# Nanobody side chains at the surface of a UPF0125 protein

A glutamine stands out on one helix of the target, the UPF0125 protein KDM89_17975 from Betaproteobacteria. Its amide can both donate and accept hydrogen bonds, and it sits among nonpolar side chains, with aspartates and lysines in nearby loops.

Target sequence: MAELIQVEVCYALPEQVFRIPLTLASGSDLAAALQQSGIAEKANIKDIGAMPVGIFGKKKTPDTVLKDGDRIEIYRPLTADPMEARRRRAVKQNRKRGTM

Starting nanobody: EVQLVESGGRLVRTGGSLRLSCAASGYSEWLRGGGWFRQAPGKEREVVAAIRLKDGSTWYADSVKGRFTISRDNAKNTVYLQMNSLKPEDTAVYYCARGLGIKLSNITEQGFNYWGQGTQVTVSS

Structure prediction before any mutation:
């Protein structure tokens, strides 16, 4: 087998949490993980491209290369969670630490 | 919110040509794949062509290979399907679709998250 990594896609709603473990080839990117997880279909996400996505609390781009052990986090749209809108503004004053 | 609008479907004769357009309103850096699907009456929906928007790489179903060409204009956020040498079996509702990214070795409906309303193409004898 080619080298593999283990990651997890997480999406938390007020009344349920989706956690989807994935095995991917080493070098896979974030968009590939979201596609392979099937999270949009499983969680009935109509506009996945509008949702902020991060790894360990840091927003990431679709071409971010994943590492073994990454937890991919999908955040609810801003209109559905005003606390996330406030969170996003607060991140700018919070110098990034806690990355790995 | 991303919305897709198809245009260009109409009645044409066998052997004719037609160009479909699919403009996307709204932007997302996550929309890295484009595609065209079709559904004829009484048949399952099938992928016709797909394109990776970043580099322009394409894929075609065997039934349309050599006759159809998918292309894109990233500046206009538009994907096209040029259909030549049309046959009656090409009659269908054509849907454009966009997705997170596509694996050209394995094109499926599950790779696409946004869909247009469909445009009718009818090819007469």
């Amino acid at each position: 087998m080619a080298e593999l990594i283990q990651v997890e896609v997480c999406y938390a709603l007020p009344e349920q949490v989706f956690r989807i473990p994935l095995t991917l080839a080493s070098g896979s990117d974030l968009a590939a993980a979201l596609q392979q997880s099937g999270i949009a279909e499983k969680a009935n996400i109509k506009d996945i491209g509008a949702m902020p996505v991060g790894i360990f609390g840091k927003k990431k781009t679709p071409d971010t290369v994943l590492k073994d052990g990454d937890r991919i986090e999908i955040y609810r749209p801003l209109t559905a969670d005003p606390m996330e809108a406030r969170r996003r503004r607060a991140v700018k004053q919070n110098r990034k630490r806690g990355t790995m | 919110e991303v919305q897709l609008v198809e245009s260009g479907g109409r009645l044409v004769r066998t052997g004719g040509s037609l160009r479909l357009s699919c403009a996307a309103s709204g932007y997302s850096e996550w929309l890295r794949g484009g595609g065209w699907f079709r559904q004829a009456p009484g048949k399952e929906r099938e992928v016709v062509a797909a394109i990776r928007l970043k580099d322009g790489s394409t894929w075609y179903a065997d039934s349309v290979k050599g006759r159809f060409t998918i292309s894109r204009d990233n500046a206009k956020n538009t994907v096209y399907l040029q259909m030549n040498s049309l046959k009656p079996e090409d009659t269908a509702v054509y849907y454009c679709a966009r997705g997170l990214g596509i694996k050209l070795s394995n094109i499926t409906e599950q790779g696409f998250n946004y869909w247009g309303q469909g445009t009718q193409v009818t090819v007469s004898s």

In each round, changes were made to the running best nanobody and the variant was compared with it. All structures and shifts in binding came from prediction, not measurement. Residues are numbered sequentially along each chain, without an antibody scheme, and belong to the binder unless marked as the target's. CDR1, CDR2 and CDR3 are the nanobody's binding loops.

## Round 1: R32→Y/N113→D

With R32→Y in CDR1 and N113→D in CDR3, predicted affinity was lower. The pair removed a positive charge and added a negative one. Neither the start nor the variant could be placed reliably on the target, so no particular contact could be blamed. The start remained the running best.

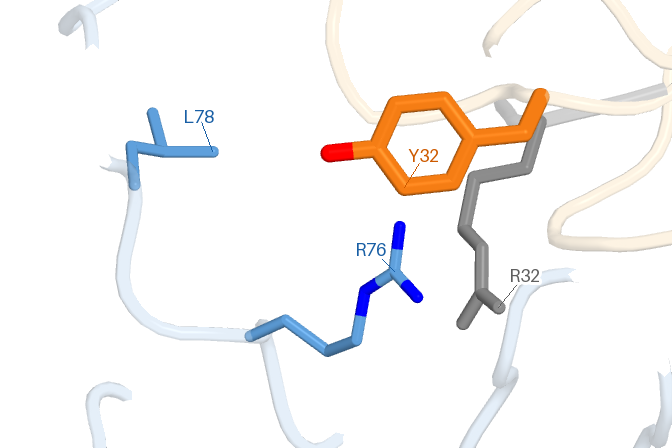
R32→Y near target R76 and L78, with the old binder laid onto the new pose (old side chain gray, new one orange, target residues blue). These views use one predicted model apiece and draw its polar contacts as dashes; some don't hold up in repeat predictions, and the text doesn't count them.

## Round 2: E29→V/Q110→S

The variant carrying E29→V in CDR1 and Q110→S in CDR3 ranked lower and was set aside. A carboxylate became a branched hydrocarbon, and a long amide became a short hydroxyl side chain. The binding geometry was still uncertain and offered no explanation.

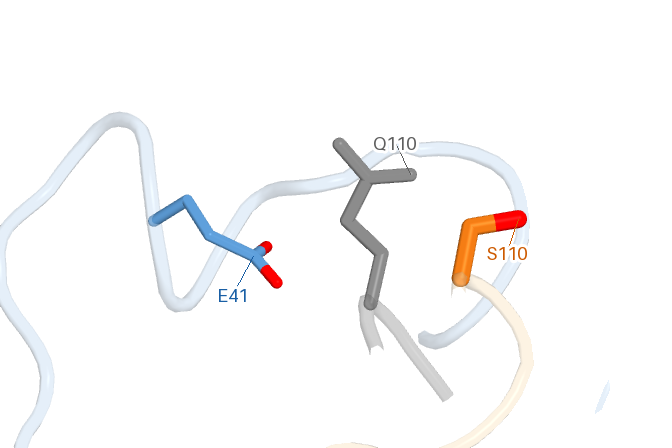
Q110→S shown with target E41.

## Round 3: E29→G/G101→S

Combining E29→G in CDR1 with G101→S in CDR3 was predicted to be roughly neutral. One loop gained a flexible glycine while the other lost one. Without a dependable model of the complex, small effects could not be told from opposing ones, and the start was retained.

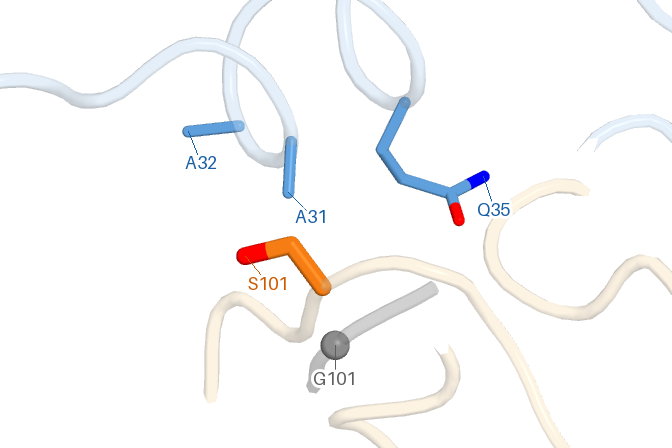
G101→S beside target A31, A32 and Q35.

## Round 4: W30→S/Y114→G

Predicted binding was reduced by W30→S in CDR1 together with Y114→G in CDR3, and neither was kept. Both removed aromatic rings, which offer broad surfaces for burial at an interface. That loss was a plausible cause, although neither design had a settled position on the target.

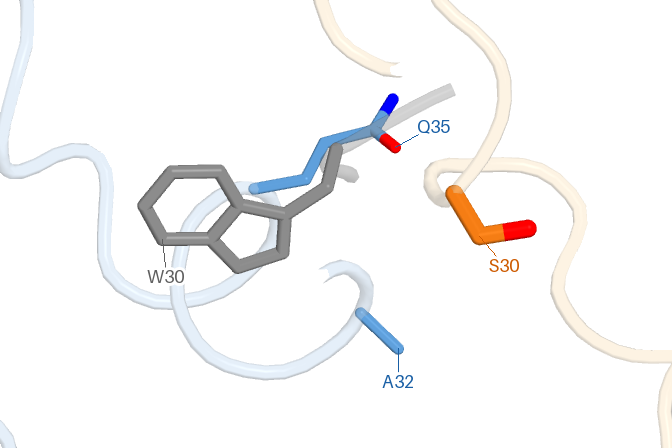
W30→S near target A32 and Q35, with the old binder laid onto the new pose.

## Round 5: S28→R/K103→N

S28→R in CDR1 and K103→N in CDR3 were together expected to reduce affinity. In effect, a positive charge moved between loops and position 28 became much bulkier. The complex again was too uncertain to interpret, and the start stayed in place.

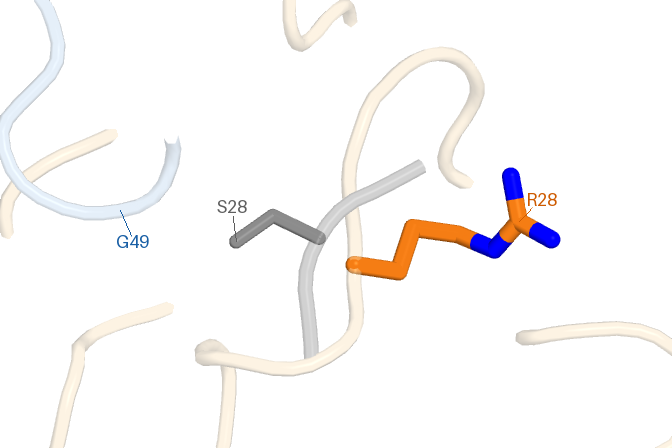
S28→R beside target G49.

## Round 6: G101→N/G111→D

After the CDR3 changes G101→N and G111→D, predicted affinity was far higher, and this variant became the running best. The nanobody now took up a well-defined position, with N101 resting against target A32 and Q35, the helix glutamine, while D111 only grazed target Q35.

These contacts seemed modest for so large a gain. Glycine allows many backbone conformations, so replacing it may have steadied CDR3 in a shape suited to the helix. The contributions of the two changes could not be separated.

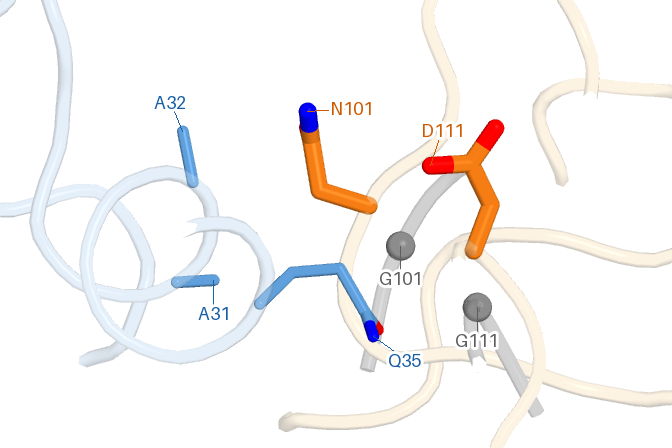
G101→N/G111→D with target A31, A32 and Q35.

## Round 7: Q110→Y/N113→F

Introducing Q110→Y/N113→F into CDR3 was predicted to be strongly deleterious. In the running best, Q110 made a backbone hydrogen bond to target Q35, and N113 lay against target I48. The variant had no reliable placement and was dropped. Phenylalanine might seem a natural partner for isoleucine, but there may have been too little room for one or both rings.

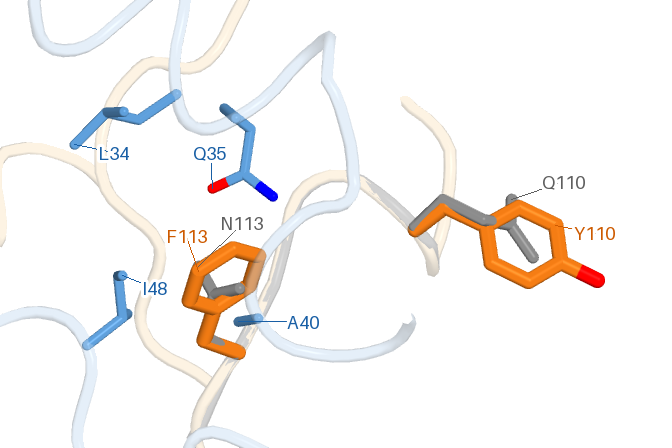
Q110→Y/N113→F near target L34, Q35, A40 and I48, with the variant laid onto the earlier design's pose.

## Round 8: L100→N/K103→T

The CDR3 pair L100→N/K103→T ranked far lower and was not kept. L100 had nestled against target L34, Q35 and I48, with a backbone hydrogen bond to that glutamine, whereas K103 only brushed target Q36. The variant's orientation became uncertain. Asparagine is close to leucine in size but polar, so placing it on a largely nonpolar patch was the likelier source of the loss.

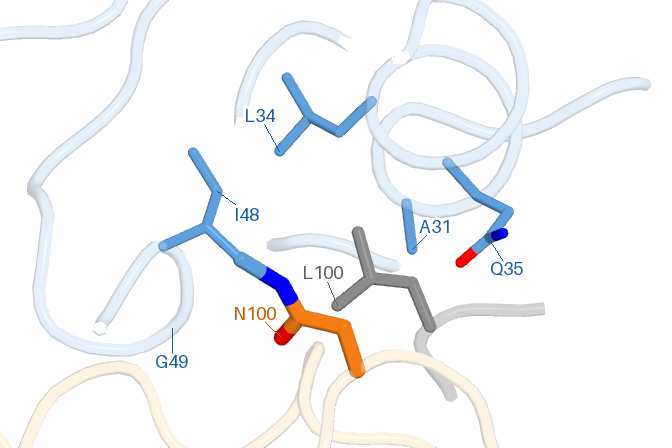
L100→N among target A31, L34, Q35, I48 and G49.

## Round 9: S28→N/L100→F

With S28→N in CDR1 and L100→F in CDR3, predicted binding was sharply reduced, leaving the running best as it was. S28 had sat against target G49 and hydrogen-bonded to its backbone, but the variant gave no trustworthy complex. Phenylalanine preserved the nonpolar character of L100, so its wide, rigid ring may have fitted poorly by target L34 and I48. The larger residue at 28 could also have contributed.

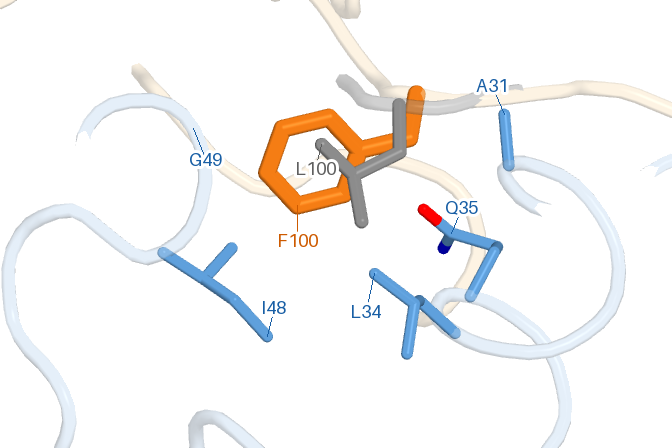
L100→F among target A31, L34, Q35, I48 and G49.

## Round 10: R32→K/N113→R

R32→K in CDR1 plus N113→R in CDR3 was expected to reduce affinity greatly. R32 had formed salt bridges with target D29 and D63 and leaned on target A31. Lysine keeps the charge but lacks the broad guanidinium group that helps arginine span carboxylates. At 113, a long cation replaced a compact neighbor of target I48. Either could explain why the variant lost its defined placement, and both were discarded.

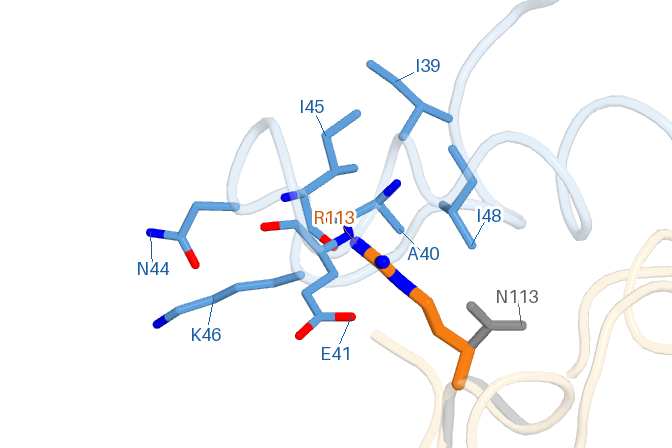
N113→R near target A40, E41, K46 and I48, with the variant laid onto the earlier design's pose.

## Round 11: S28→L/N101→S

The combination of S28→L in CDR1 and N101→S in CDR3 ranked higher and became the running best. L28 gave up serine's hydrogen bond to target G49 and found no lasting partner. S101 still met target A32 but no longer reached target Q35.

Elsewhere, R32 gained contact with target P62 and a hydrogen bond to its backbone. Since both changed residues lost contacts, the benefit may have come from a small resettling of the interface.

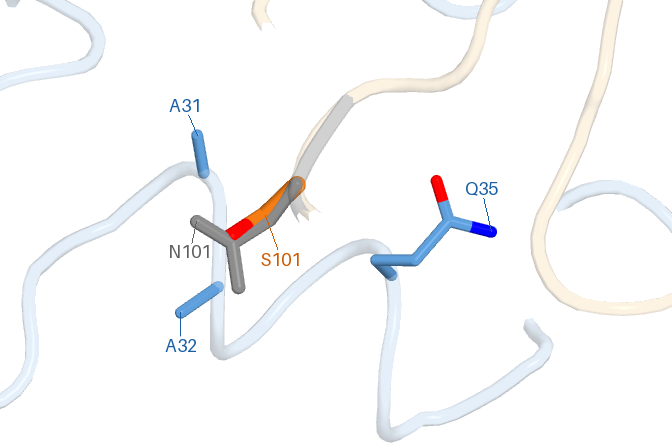
N101→S beside target A31, A32 and Q35.

## Round 12: L28→S/L31→I

Predicted binding was improved by L28→S/L31→I in CDR1, and both changes were carried forward. The restored serine again lay against target G49 and bonded to its backbone, while R32 lost its hydrogen bond to target P62. Neither leucine nor isoleucine at 31 touched the target consistently. Recovery of the serine contact was the simplest explanation, though I31 might have helped by shaping the loop.

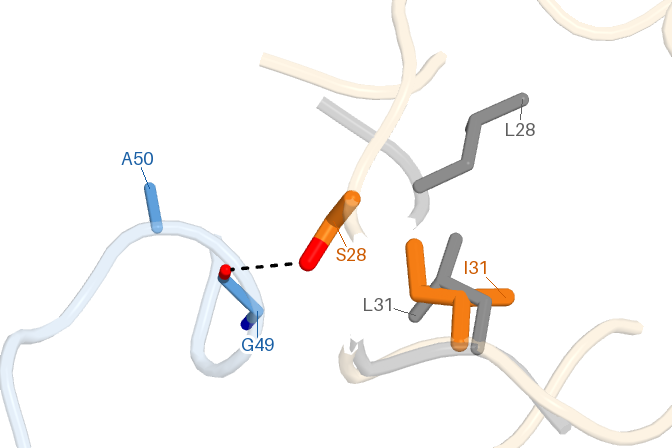
L28→S/L31→I with target G49 and A50.

## Round 13: S28→V/S101→Y

S28→V in CDR1 with S101→Y in CDR3 was predicted to be deleterious and was not adopted. Tyrosine extended beyond target A32 to target Q35 and Q36. However, valine had no hydroxyl for the target G49 backbone and made no stable contact, and Y114 lost its packing against target I48. The wider reach at 101 apparently did not make up for losses elsewhere.

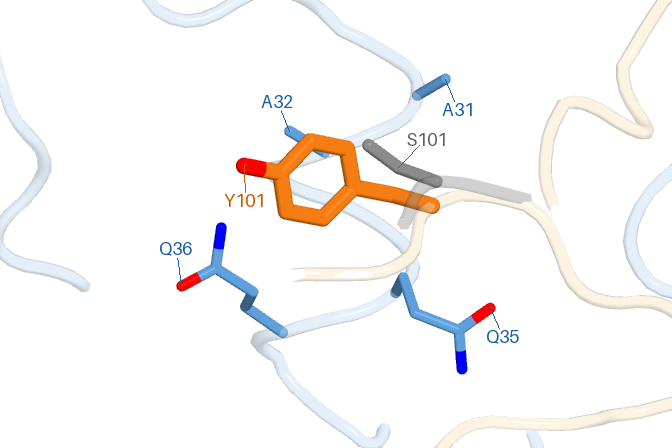
S101→Y beside target A31, A32, Q35 and Q36.

## Round 14: E29→I/S101→Q

Predicted affinity was much lower with E29→I in CDR1 and S101→Q in CDR3, so the running best stood. E29 had rested on target P62 and S101 on target A32, but the variant could not be positioned with confidence. Branching at 29 or extra length at 101 may have disturbed the fit; the contacts did not show which.

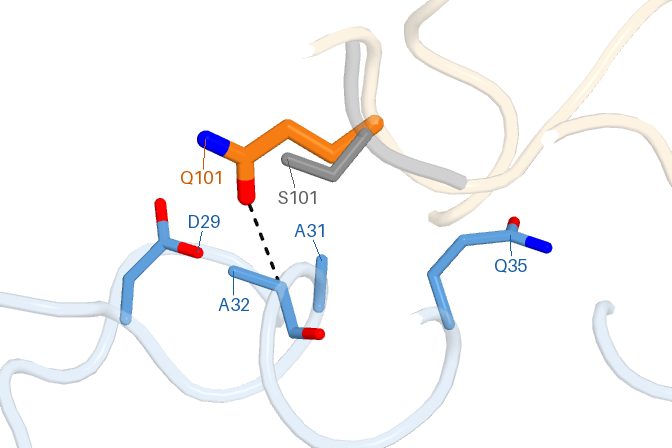
S101→Q near target D29, A31, A32 and Q35.

## Round 15: S28→N/L100→F

The pair S28→N/L100→F recurred, now alongside I31 and S101, and again ranked far lower. The contacts at stake were those of S28 with target G49 and of L100 with target L34, Q35 and I48. Once more the complex became ill-defined and the pair was rejected, suggesting that the intervening changes had not made room for it.

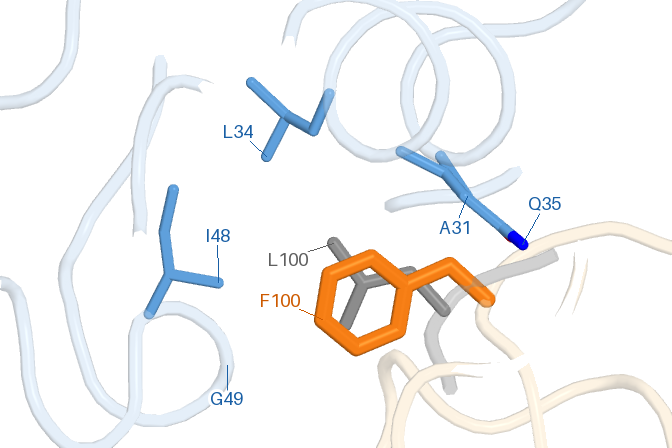
L100→F with target A31, L34, Q35, I48 and G49.

## Round 16: S101→D/Y114→H

In CDR3, S101→D/Y114→H was expected to reduce affinity substantially and was not kept. Y114 had lain along target D47 and I48, hydrogen-bonding to that aspartate and to the backbone of target I48 and G49. Histidine retained only the packing against target D47. Neighboring N113 also lost its hydrogen bond to target Q35 and its contact with target I48.

D101 still touched target A32. This pointed to histidine's shorter reach and missing hydroxyl as the main problem, without excluding a cost from the new charge at 101.

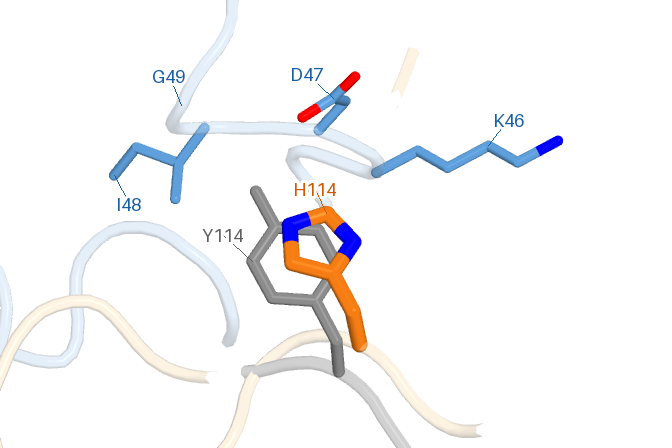
Y114→H beside target K46, D47, I48 and G49.

## Round 17: Q110→S/N113→Q

With Q110→S/N113→Q in CDR3, predicted binding was greatly reduced, and the running best was retained. The local contacts did not explain this: S110 kept the backbone hydrogen bond to target Q35, and Q113 still bonded to that glutamine and met target I48. It was L100 that lost its backbone hydrogen bond to target Q35. Altered side-chain lengths may have upset the geometry around this shared partner.

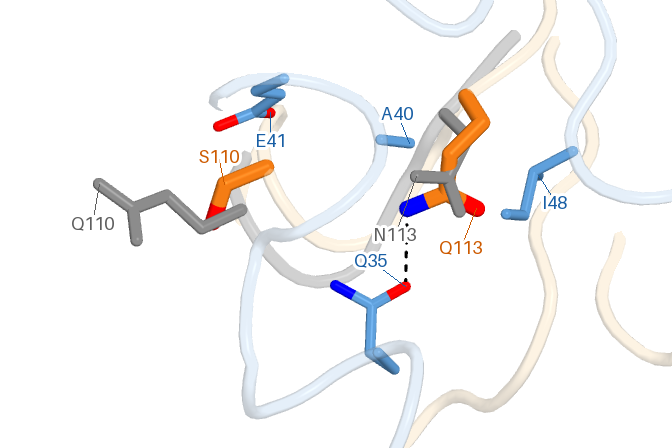
Q110→S/N113→Q with target Q35, A40, E41 and I48.

## Round 18: G99→K/Y114→P

The CDR3 changes G99→K and Y114→P were predicted to be highly deleterious. G99 had only skimmed target Q35, and a lysine there would need much more space. Proline removed the ring and hydroxyl with which Y114 had engaged target D47 through G49, and it restricts the backbone as well. Lost contacts and a distorted loop were both plausible causes. The variant had no dependable pose and was discarded.

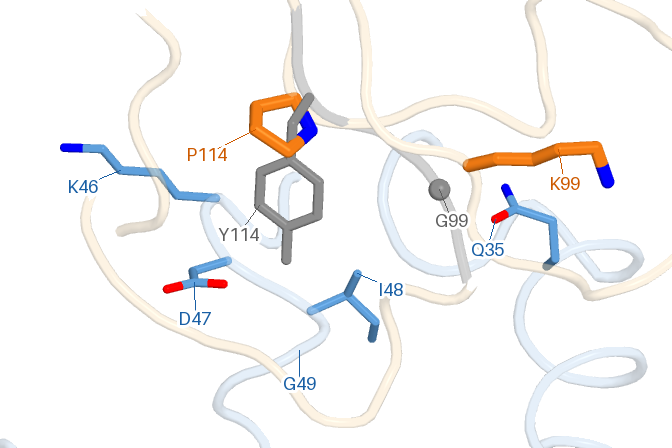
G99→K/Y114→P near target Q35 and K46 through G49, with the variant laid onto the earlier design's pose.

## Round 19: K54→R/D111→T

A variant with K54→R in CDR2 and D111→T in CDR3 ranked lower and was not adopted. Arginine preserved lysine's salt bridge with target D63, and T111 made a backbone hydrogen bond to target Q35, which D111 had scarcely reached. Against this, R32 lost contact with target P62. That loss may have mattered, but the contacts gave no clear account of the result.

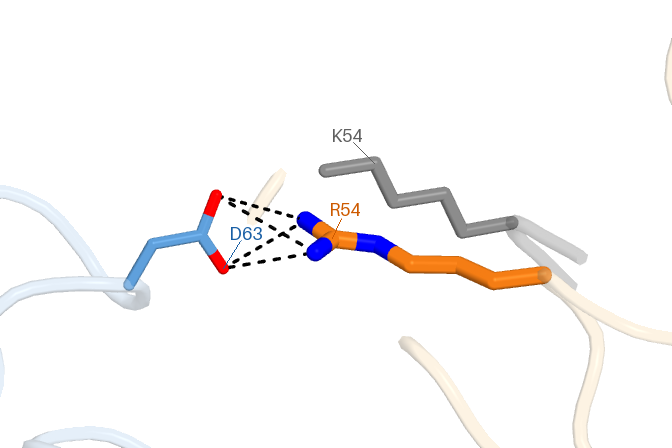
K54→R beside target D63.

## What the target wants from a binder

The best design overall came from round 12. It differed from the start by L31→I/G101→S/G111→D, ranked far higher, and had a confidently predicted interface.

Final nanobody: EVQLVESGGRLVRTGGSLRLSCAASGYSEWIRGGGWFRQAPGKEREVVAAIRLKDGSTWYADSVKGRFTISRDNAKNTVYLQMNSLKPEDTAVYYCARGLSIKLSNITEQDFNYWGQGTQVTVSS

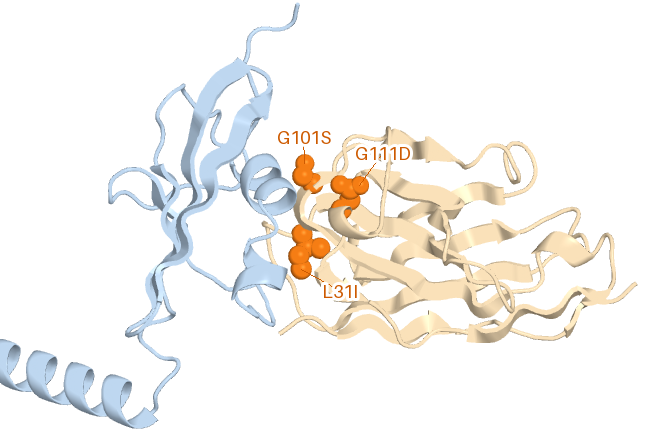
The whole final complex, with the target pale blue, the binder pale orange and side chains that differ from the start as orange spheres.

In CDR3, the predictions favored a leucine at 100 against target L34 and I48, and a tyrosine at 114 that combined packing with hydrogen bonds along target D47 through G49. Target Q35 was the polar hub, hydrogen-bonded by L100, Q110 and N113. The highest-ranked designs also replaced both glycines at 101 and 111, with a small, neutral, polar residue facing target A32 at the first and aspartate at the second.

In CDR1, the favored arrangement placed a small hydroxyl side chain, S28, at the backbone of target G49, and E29 against target P62. The large aromatic W30 covered target L30, A31, L34, G49, V53, T61 and P62. Positive charges completed the interface, with R32 pairing with target D29 and D63, and K54 of CDR2 with target D63.

The predictions disfavored variants with a polar or aromatic replacement at 100, a larger residue at 113, a long, bulky or acidic residue at 101, or the loss of W30, R32, Q110 or Y114. Because changes came in pairs, each of these single-position preferences remains an inference.